Biochemist: The target is a bacterial OmpA family protein: MTVNGYSDNGGGEGINFPLSVQRATTVADFLAAQGVARDHITARGYGSANPIASNDTPEGRAKNRRVEIVVS

The starting antibody Fv, numbered sequentially along each chain, is: VH: DVQLQESGPSLVKPSQTLSLTCSVTGDSITNGYWSWIRKFPGNRLEYMGFVSPNGNAYYNPSLKSRISITRDTSKNQYYLDLNSVTTEDTATYYCANFSEGYWGQGTLVTVSA VL: DIVLTQSPATLSVTPGNSVSLSCRASQSVKDFLHWYQQKSHESPRLLIKYTSKSHSGIPSRFSGSGSGTDFTLSINSVETEDFGMYFCQQTGSDGWTFGGGTKLEIK

Folding the sequences together gives this model.
């Protein structure tokens, strides 16, 4: 499975990318604690790519600060 | 398994452009972020920059006037171009993926007249 | 630039003993501090992300701790395969930087 982390656009990508990786890693570690084999989980950061809401509003930025889990 | 392999010249003359290729197997370079890092003589590491999933590049501010990182998704390769090199650019160059901790083997590039 | 100062520069240890390696940042990097191992003629290997999160497949004898400006990599019961260079890296700013490294060698 793949855990994809995202940020809003509130910083440069040098900040956004590590933040998005941190989000994905935290969720991957949680899934491992629930019994998923850690080496079966790929955690990836996408920074501010692929927004799902407007970055121009606080509400949209909050929606963009997310993790998506993809079972492949 | 994901593997990264650097290729390019081992010797470049001052003022020329250093050009390297990273060939990636086992994963698509459209997944996550793909980086260039170099190690100078004396064990000093420097982060150079990365290419994003949408193809945009981000550079260490100390290099931004001289560096270009691009990719070719059809070949699953990404590239480093470093302009106007000097002997101070002599280093081992690595391609890497921070999220998953993959590194290439590294390639030594010497800048010498 | 955020300067990362690693100490000691060289650490001699007998296999079976435990060690701690220090990384100090010139300003807070929050928990965006990562550890790598590099053996002679090899590429760096990611050990720990975000201060304390072990990377997949890393032996449990490696652990990280700290926050803000002061960080530690601990190796419990050092094995002969652990000798080599250890680097810290910060990603808490747009200008990512590495520490100067600590050499772990057999006593």
């Amino acid at each position: 499975m793949t855990v994809n982390g995202y940020s809003d656009n509130g910083g440069g990508e040098g900040i956004n990318f590590p933040l998005s990786v941190q989000r994905a890693t935290t969720v991957a570690d949680f899934l491992a604690a629930q019994g998923v084999a850690r080496d079966h989980i790929t955690a990836r950061g996408y920074g501010s790519a692929n927004p799902i809401a407007s970055n121009d509003t606080p509400e949209g930025r909050a929606k963009n600060r997310r993790v998506e889990i993809v079972v492949s | 398994d994901v593997q990264l392999q650097e290729s390019g010249p081992s010797l470049v003359k001052p003022s020329q452009t250093l050009s390297l290729t990273c060939s990636v197997t086992g994963d698509s370079i459209t997944n996550g972020y793909w980086s260039w890092i170099r190690k100078f003589p004396g064990n000093r590491l420097e982060y150079m920059g990365f290419v994003s999933p949408n193809g945009n590049a981000y550079y260490n501010p100390s290099l931004k006037s001289r560096i270009s990182i691009t990719r070719d998704t059809s070949k699953n390769q990404y590239y480093l171009d470093l302009n106007s090199v000097t002997t101070e650019d002599t280093a081992t160059y690595y391609c890497a993926n921070f999220s998953e901790g993959y590194w290439g083997q590294g390639t030594l590039v010497t800048v010498s007249a | 630039d955020i300067v990362l100062t690693q100490s000691p520069a060289t650490l001699s240890v007998t296999p079976g003993n435990s060690v701690s390696l220090s990384c100090r940042a010139s300003q807070s990097v929050k928990d965006f501090l990562h550890w790598y191992q590099q053996k002679s003629h090899e590429s760096p290997r990611l050990l720990i992300k975000y201060t304390s999160k072990s990377h997949s497949g890393i032996p449990s004898r490696f652990s990280g701790s700290g926050s803000g400006t002061d960080f530690t990599l601990s190796i419990n019961s050092v094995e002969t395969e652990d000798f080599g260079m250890y680097f810290c890296q910060q990603t808490g700013s747009d200008g990512w930087t590495f520490g100067g490294g600590t050499k772990l060698e057999i006593k």

Structural biologist: All the structures and binding effects we discuss are computed, not measured.

Biochemist: The first step is heavy A57T/Y58L, in CDR-H2. Heavy A57 has no steady target contact, and heavy Y58 rests against target E13. What happens to binding?

Structural biologist: Predicted binding increases, making this the current lead. Heavy T57 makes no steady contact either, heavy L58 only grazes target G14, and heavy F50 gains contact with that glycine. The smaller leucine may let its neighbour settle closer, but either mutation could be responsible.

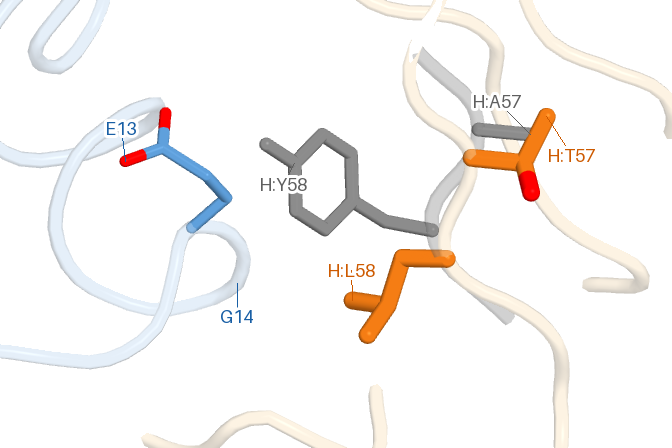
Heavy A57T/Y58L near target E13 and G14, with old side chains gray, new ones orange and target residues blue. The close-ups each come from a single predicted structure, whose polar contacts are dashed; the description keeps to bonds found in a majority of the models.

Biochemist: Evaluate heavy S99L with light G92F, both in CDR3 loops. The serine touches target V21, and the glycine brushes target I15. Better, worse or equivalent?

Structural biologist: A far worse binder, by prediction. Heavy L99 finds no steady contact, light F92 only skims target G14 and I15, and heavy N31 loses target R44 and Y46. The added bulk may shift the fit, though I can't blame either mutation individually.

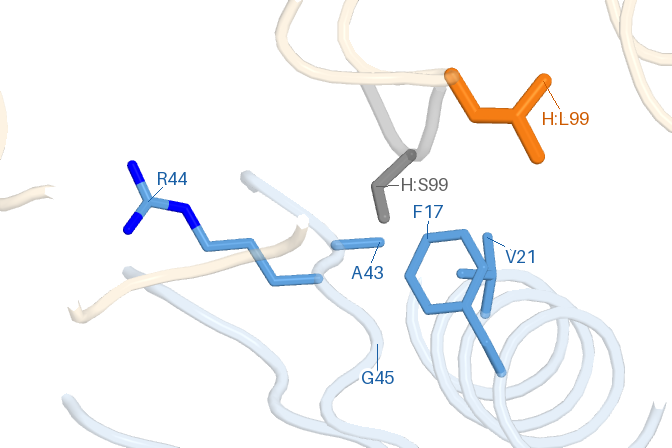
Heavy S99L with target F17, V21 and R44.

Biochemist: Take heavy S99I with light W96V. The serine meets target V21, while the CDR-L3 tryptophan covers target F17 and P18 and hydrogen-bonds to the G14 backbone. Does the antibody attach better?

Structural biologist: No, it is predicted to attach far less well, and no reliable pose emerges. Valine probably leaves a gap, having neither tryptophan's broad ring nor its hydrogen-bond donor, though the isoleucine may contribute.

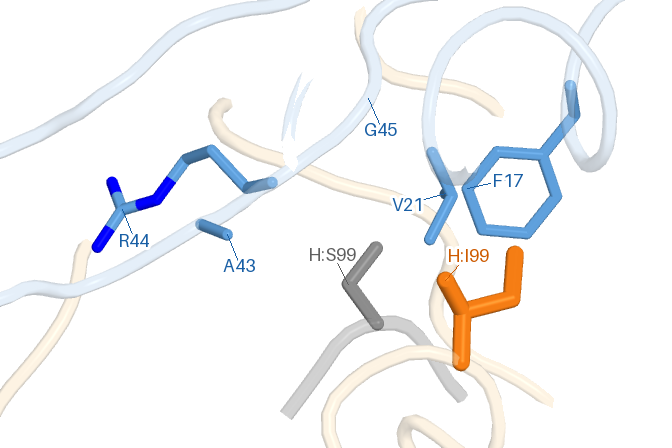
Heavy S99I laid onto the lead's pose, near target F17, V21 and R44.

Biochemist: Is heavy F50L with light D31N stronger or weaker than the current lead? The CDR-H2 phenylalanine lies against target E13 and G14, and the CDR-L1 aspartate hydrogen-bonds to target Q22.

Structural biologist: Weaker, in the model. Light N31 keeps that bond, while heavy L50 touches target F17 instead. A flat ring may cover the start of that target helix better than leucine, although the lost charge could also matter.

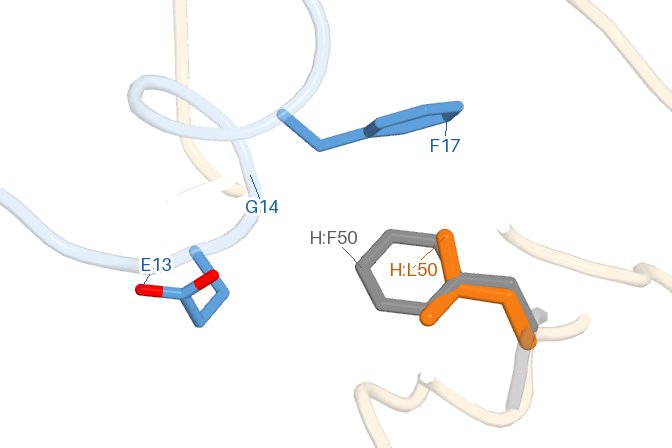
Heavy F50L with target E13, G14 and F17.

Biochemist: What happens with heavy Y33I and light Y50R? Heavy Y33, in CDR-H1, contacts target F17, G45 and Y46, hydrogen-bonding to E13 and the Y46 backbone. Light Y50, in CDR-L2, covers target P18, V21 and Q22, bonding to the P18 and Q22 backbones.

Structural biologist: Predicted binding drops sharply, with no trustworthy pose to inspect. Each tyrosine combines a broad ring with hydrogen bonding, which these replacements probably cannot reproduce.

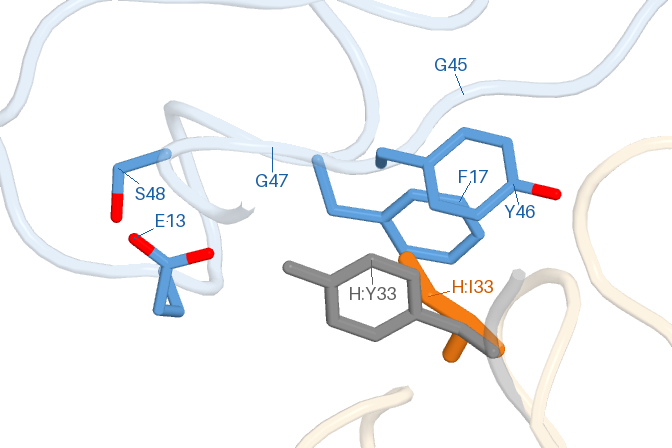
Heavy Y33I laid onto the lead's pose, near target E13, F17 and Y46.

Biochemist: Evaluate heavy D27R with light Y50K. The CDR-H1 aspartate forms a salt bridge with target R44, and the tyrosine spans target P18, V21 and Q22.

Structural biologist: A far worse predicted binder, again without a dependable pose. Arginine would face a like charge at target R44, and lysine lacks the tyrosine's flat surface. Either could be damaging.

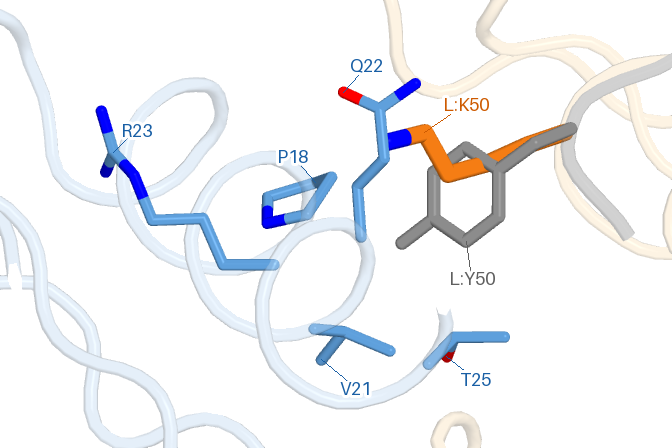
Light Y50K laid onto the lead's pose, near target P18, V21 and Q22.

Biochemist: Does it attach better after heavy F50Y with light Y50Q? The phenylalanine touches target E13 and G14, and the tyrosine holds that same P18, V21 and Q22 patch.

Structural biologist: No, modelled attachment is much poorer. Heavy Y50 keeps target E13 and bonds to the G14 backbone, but light Q50 retains only contact with target Q22. Heavy S99 also loses target V21. The new bond seems unable to offset those losses.

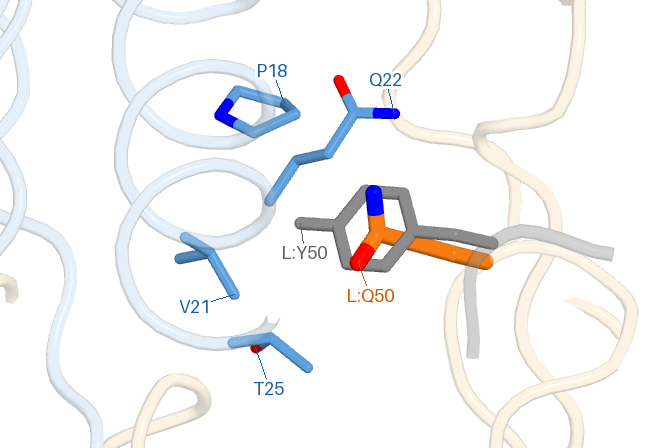
Light Y50Q with target P18, V21, Q22 and T25.

Biochemist: Is light W96Y alone stronger or weaker? The tryptophan bonds to the target G14 backbone and sits against F17 and P18.

Structural biologist: Stronger by prediction, so it becomes the current lead. Tyrosine preserves those interactions and also presses against target G14. Heavy N54 gains target A49 and light K53 gains target T25, while heavy Y33 and light D94 each lose a bond to the target backbone. The smaller ring plausibly allows a snugger overall fit.

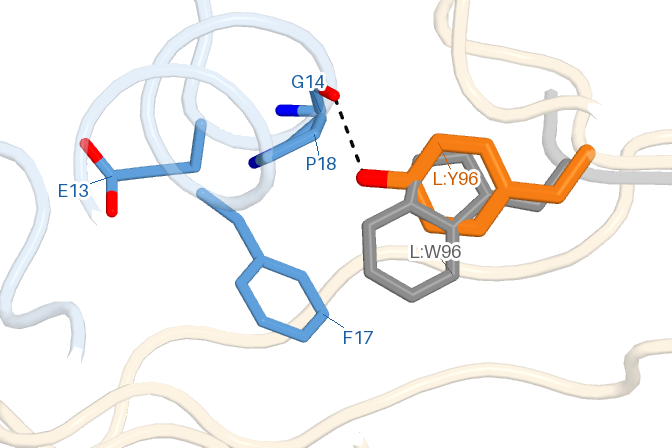
Light W96Y with target E13, G14, F17 and P18.

Biochemist: Suppose heavy S99E comes with the reversal light Y96W. The serine touches target V21, and the tyrosine covers target G14, F17 and P18. What happens to binding?

Structural biologist: Computed binding falls steeply. The tryptophan keeps those contacts, and heavy E99 lies against target F17 and V21. Burying a charge beside hydrophobic residues is probably costly, on top of undoing a favorable mutation.

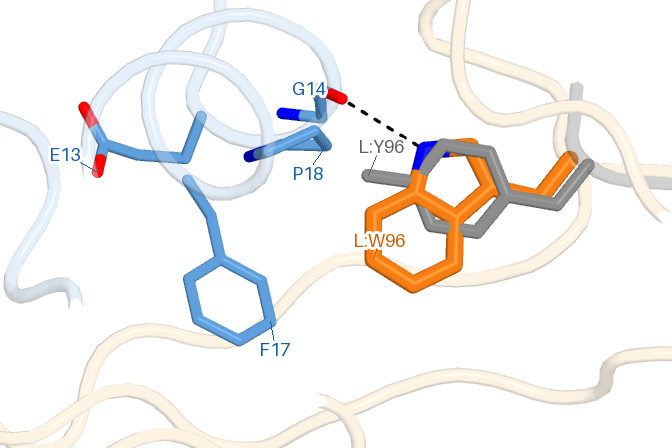
Light Y96W with target E13, G14, F17 and P18.

Biochemist: Evaluate heavy Y33S with light D31N. The tyrosine bonds to target E13 and spans F17 and G45 through G47. The aspartate bonds to target Q22.

Structural biologist: A much worse binder in the model. Heavy S33 keeps only target F17, light N31 hardly reaches target Q22, and heavy F98 and light Y96 both lose target F17. Serine is probably too small to bridge the target's helix and loop, though its effect isn't isolated.

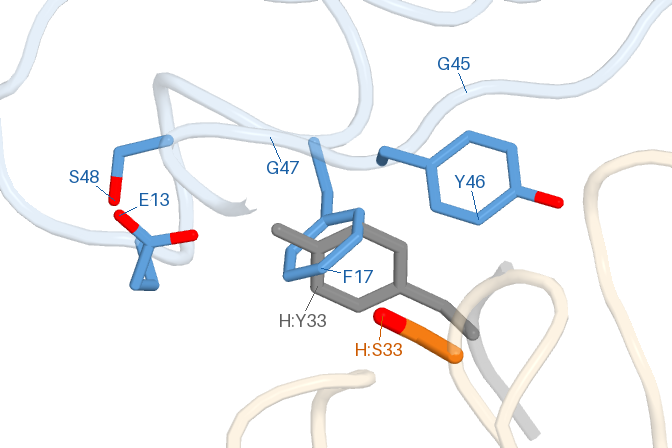
Heavy Y33S with target E13, F17 and G45 through S48.

Biochemist: Does heavy N31I/T57P improve attachment? The CDR-H1 asparagine touches target R44 and hydrogen-bonds to Y46, while the threonine has no steady partner.

Structural biologist: No, it is expected to attach less well. Heavy I31 touches both target residues without the hydrogen bond, and heavy P57 stays unengaged. The missing bond may matter, or proline may strain the CDR-H2 backbone.

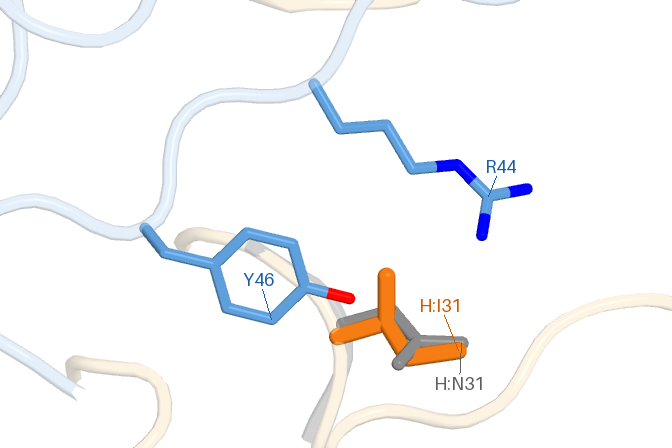
Heavy N31I with target R44 and Y46.

Biochemist: Which describes heavy N31F/S99L, stronger or weaker? The asparagine meets target R44 and Y46, and the serine only target V21.

Structural biologist: A stronger predicted binder, and now the current lead. Heavy F31 lies against target R44 and Y46, while heavy L99 reaches target F17, P18 and V21, a hydrophobic patch that should suit leucine. That leucine fares badly alongside light F92 and W96, so its surroundings seem to matter, and neither mutation earns sole credit.

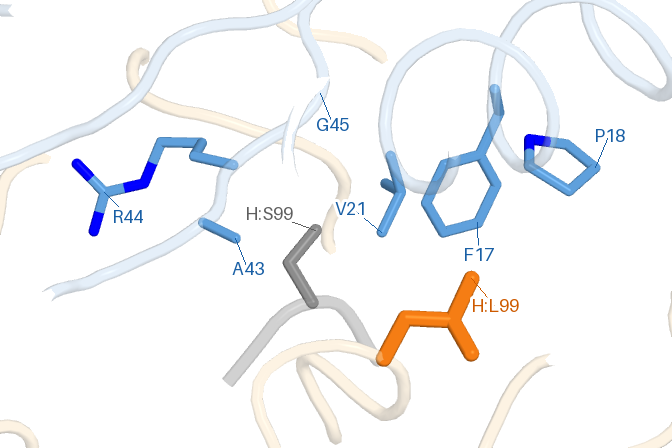
Heavy S99L with target F17, P18 and V21.

Biochemist: What happens with heavy P53H/L58Y, in CDR-H2? The proline rests on target Y46, and the leucine grazes target G14.

Structural biologist: Predicted binding decreases greatly. Heavy H53 touches target Y46 and bonds to its backbone, and heavy Y58 meets target G14. However, heavy Y33, N54 and L99 lose target G47, A49 and P18, respectively. Proline may maintain a loop shape that supports those contacts.

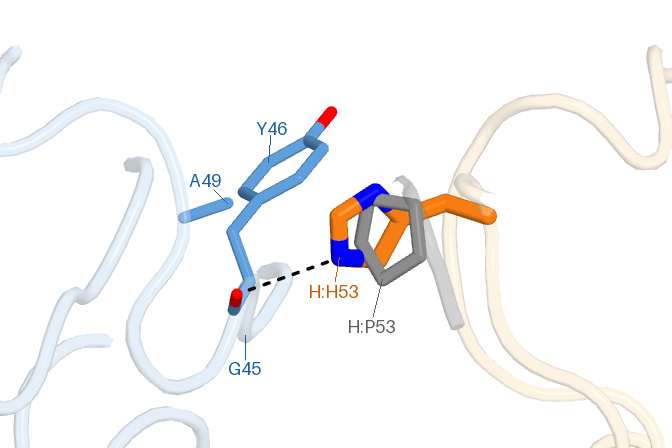
Heavy P53H with target G45, Y46 and A49.

Biochemist: Evaluate heavy G32L with light Y50S. The CDR-H1 glycine skims target R44 through Y46, and the tyrosine covers target P18, V21 and Q22.

Structural biologist: A worse binder, as modelled. Heavy L32 contacts target R44 and Y46, but heavy F31 loses target R44, and light S50 offers just a hydrogen bond to target Q22. The leucine may compete with its neighbour while the serine leaves the helix uncovered.

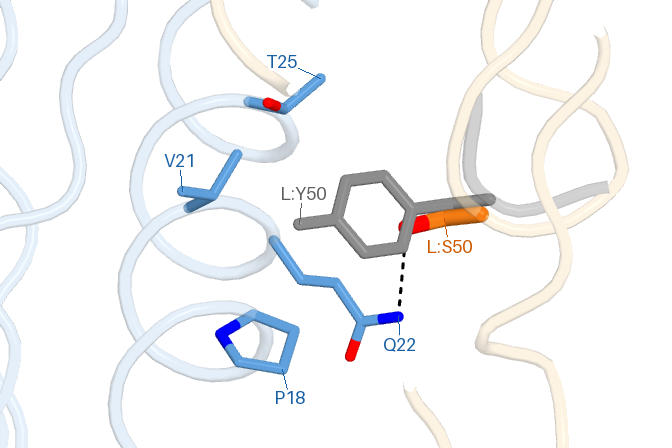
Light Y50S with target P18, V21, Q22 and T25.

Biochemist: Does it attach better with heavy N54S/F98I? The CDR-H2 asparagine touches target A49, and the CDR-H3 phenylalanine target F17.

Structural biologist: No, predicted attachment is weaker. Heavy S54 loses its contact, while heavy I98 still meets target F17. Serine's shorter reach or the loss of ring-to-ring packing could explain it.

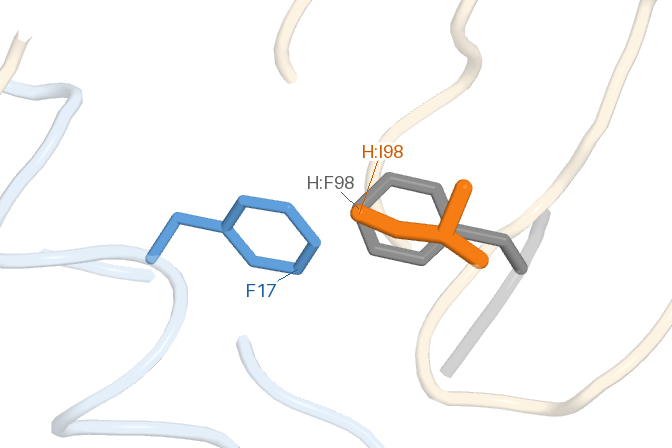
Heavy F98I with target F17.

Biochemist: Is light K49N/Y50R stronger or weaker? The framework lysine touches target T25, beside the tyrosine's patch at target P18, V21 and Q22.

Structural biologist: Far weaker, by computation. Light N49 only brushes target V21 and T25, and light R50 keeps just target Q22. Light D31 also loses its bond to that glutamine. As with the other replacements of light Y50, the missing ring is a likely cause.

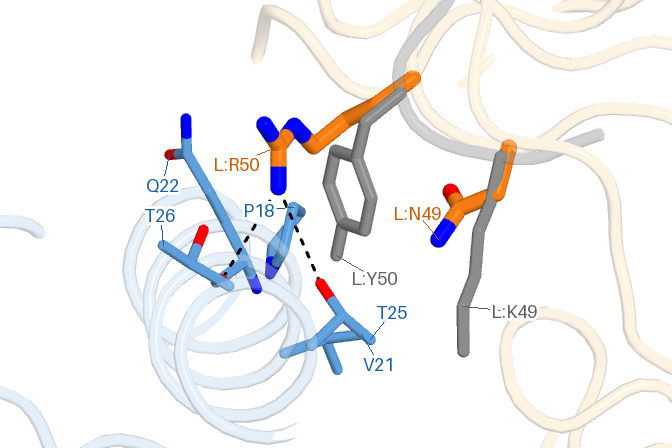
Light K49N/Y50R with target P18, V21, Q22 and T25.

Biochemist: What happens with heavy P53E alone, replacing the proline against target Y46?

Structural biologist: Modelled binding declines sharply. Heavy E53 merely grazes target A49, while heavy F31, Y33 and F50 lose target R44, G45 and G14, respectively. Such widespread losses from one mutation suggest that the compact, rigid proline helps position the surrounding rings.

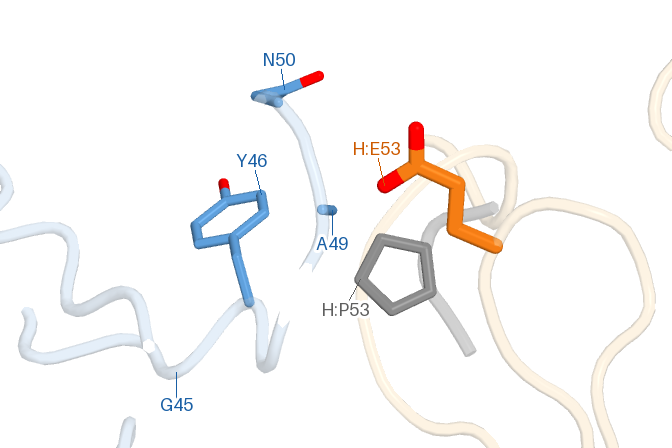
Heavy P53E with target G45, Y46, A49 and N50.

Biochemist: Evaluate heavy F98Y with light D94N. The phenylalanine meets target F17, and the CDR-L3 aspartate target G14.

Structural biologist: A far worse binder, by prediction. Heavy Y98 touches target F17 and V21, but heavy L99 loses target P18 and light N94 has no steady contact. The added hydroxyl may sit poorly in this hydrophobic patch, though the contacts don't fully explain so large a drop.

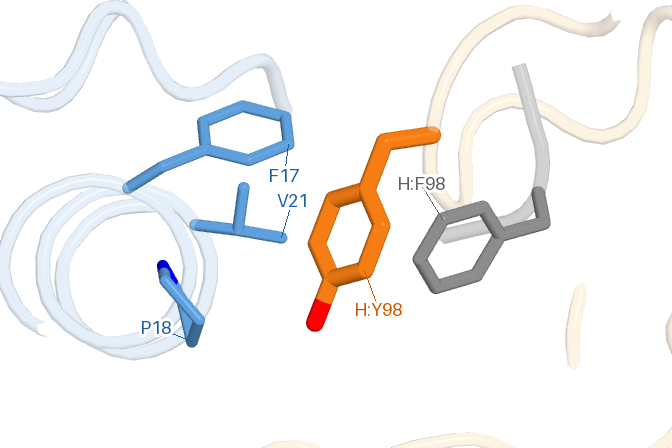
Heavy F98Y with target F17, P18 and V21.

Biochemist: Which design comes out best overall?

Structural biologist: The one carrying heavy N31F/A57T/Y58L/S99L and light W96Y. It is predicted to bind far better than the start, with a confidently modelled interface: VH: DVQLQESGPSLVKPSQTLSLTCSVTGDSITFGYWSWIRKFPGNRLEYMGFVSPNGNTLYNPSLKSRISITRDTSKNQYYLDLNSVTTEDTATYYCANFLEGYWGQGTLVTVSA VL: DIVLTQSPATLSVTPGNSVSLSCRASQSVKDFLHWYQQKSHESPRLLIKYTSKSHSGIPSRFSGSGSGTDFTLSINSVETEDFGMYFCQQTGSDGYTFGGGTKLEIK

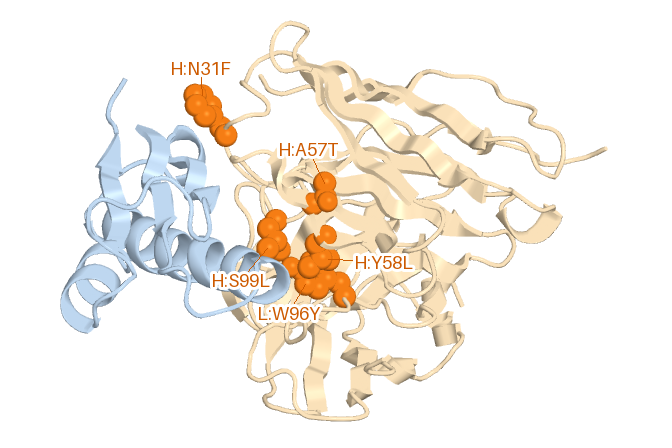
The whole final complex, with the target pale blue, the binder pale orange and side chains that differ from the start as orange spheres.

Biochemist: What does this target want from a binder?

Structural biologist: The predictions favor aromatic and hydrophobic cover over target G14, F17, P18 and V21, supplied by heavy F50, F98 and L99 and light Y96. That tyrosine, replacing tryptophan, is the only gain traced to a single mutation.

They also favor tyrosines that both pack and hydrogen-bond: light Y50 along target P18, V21 and Q22, and heavy Y33 between target E13 and the Y46 loop. Beside target Y46, they prefer proline at heavy 53 and accommodate phenylalanine at heavy 31. Around the edge, the best model pairs acidic heavy D27 and E100 with target R44, basic light K53 with target D29, and light D31 with target Q22.

They disfavor replacing heavy Y33, heavy P53 or light Y50, putting valine at light 96, placing a charge at heavy 99, or facing target R44 with another positive charge. Most of those warnings come from paired mutations, so the individual blame is less certain.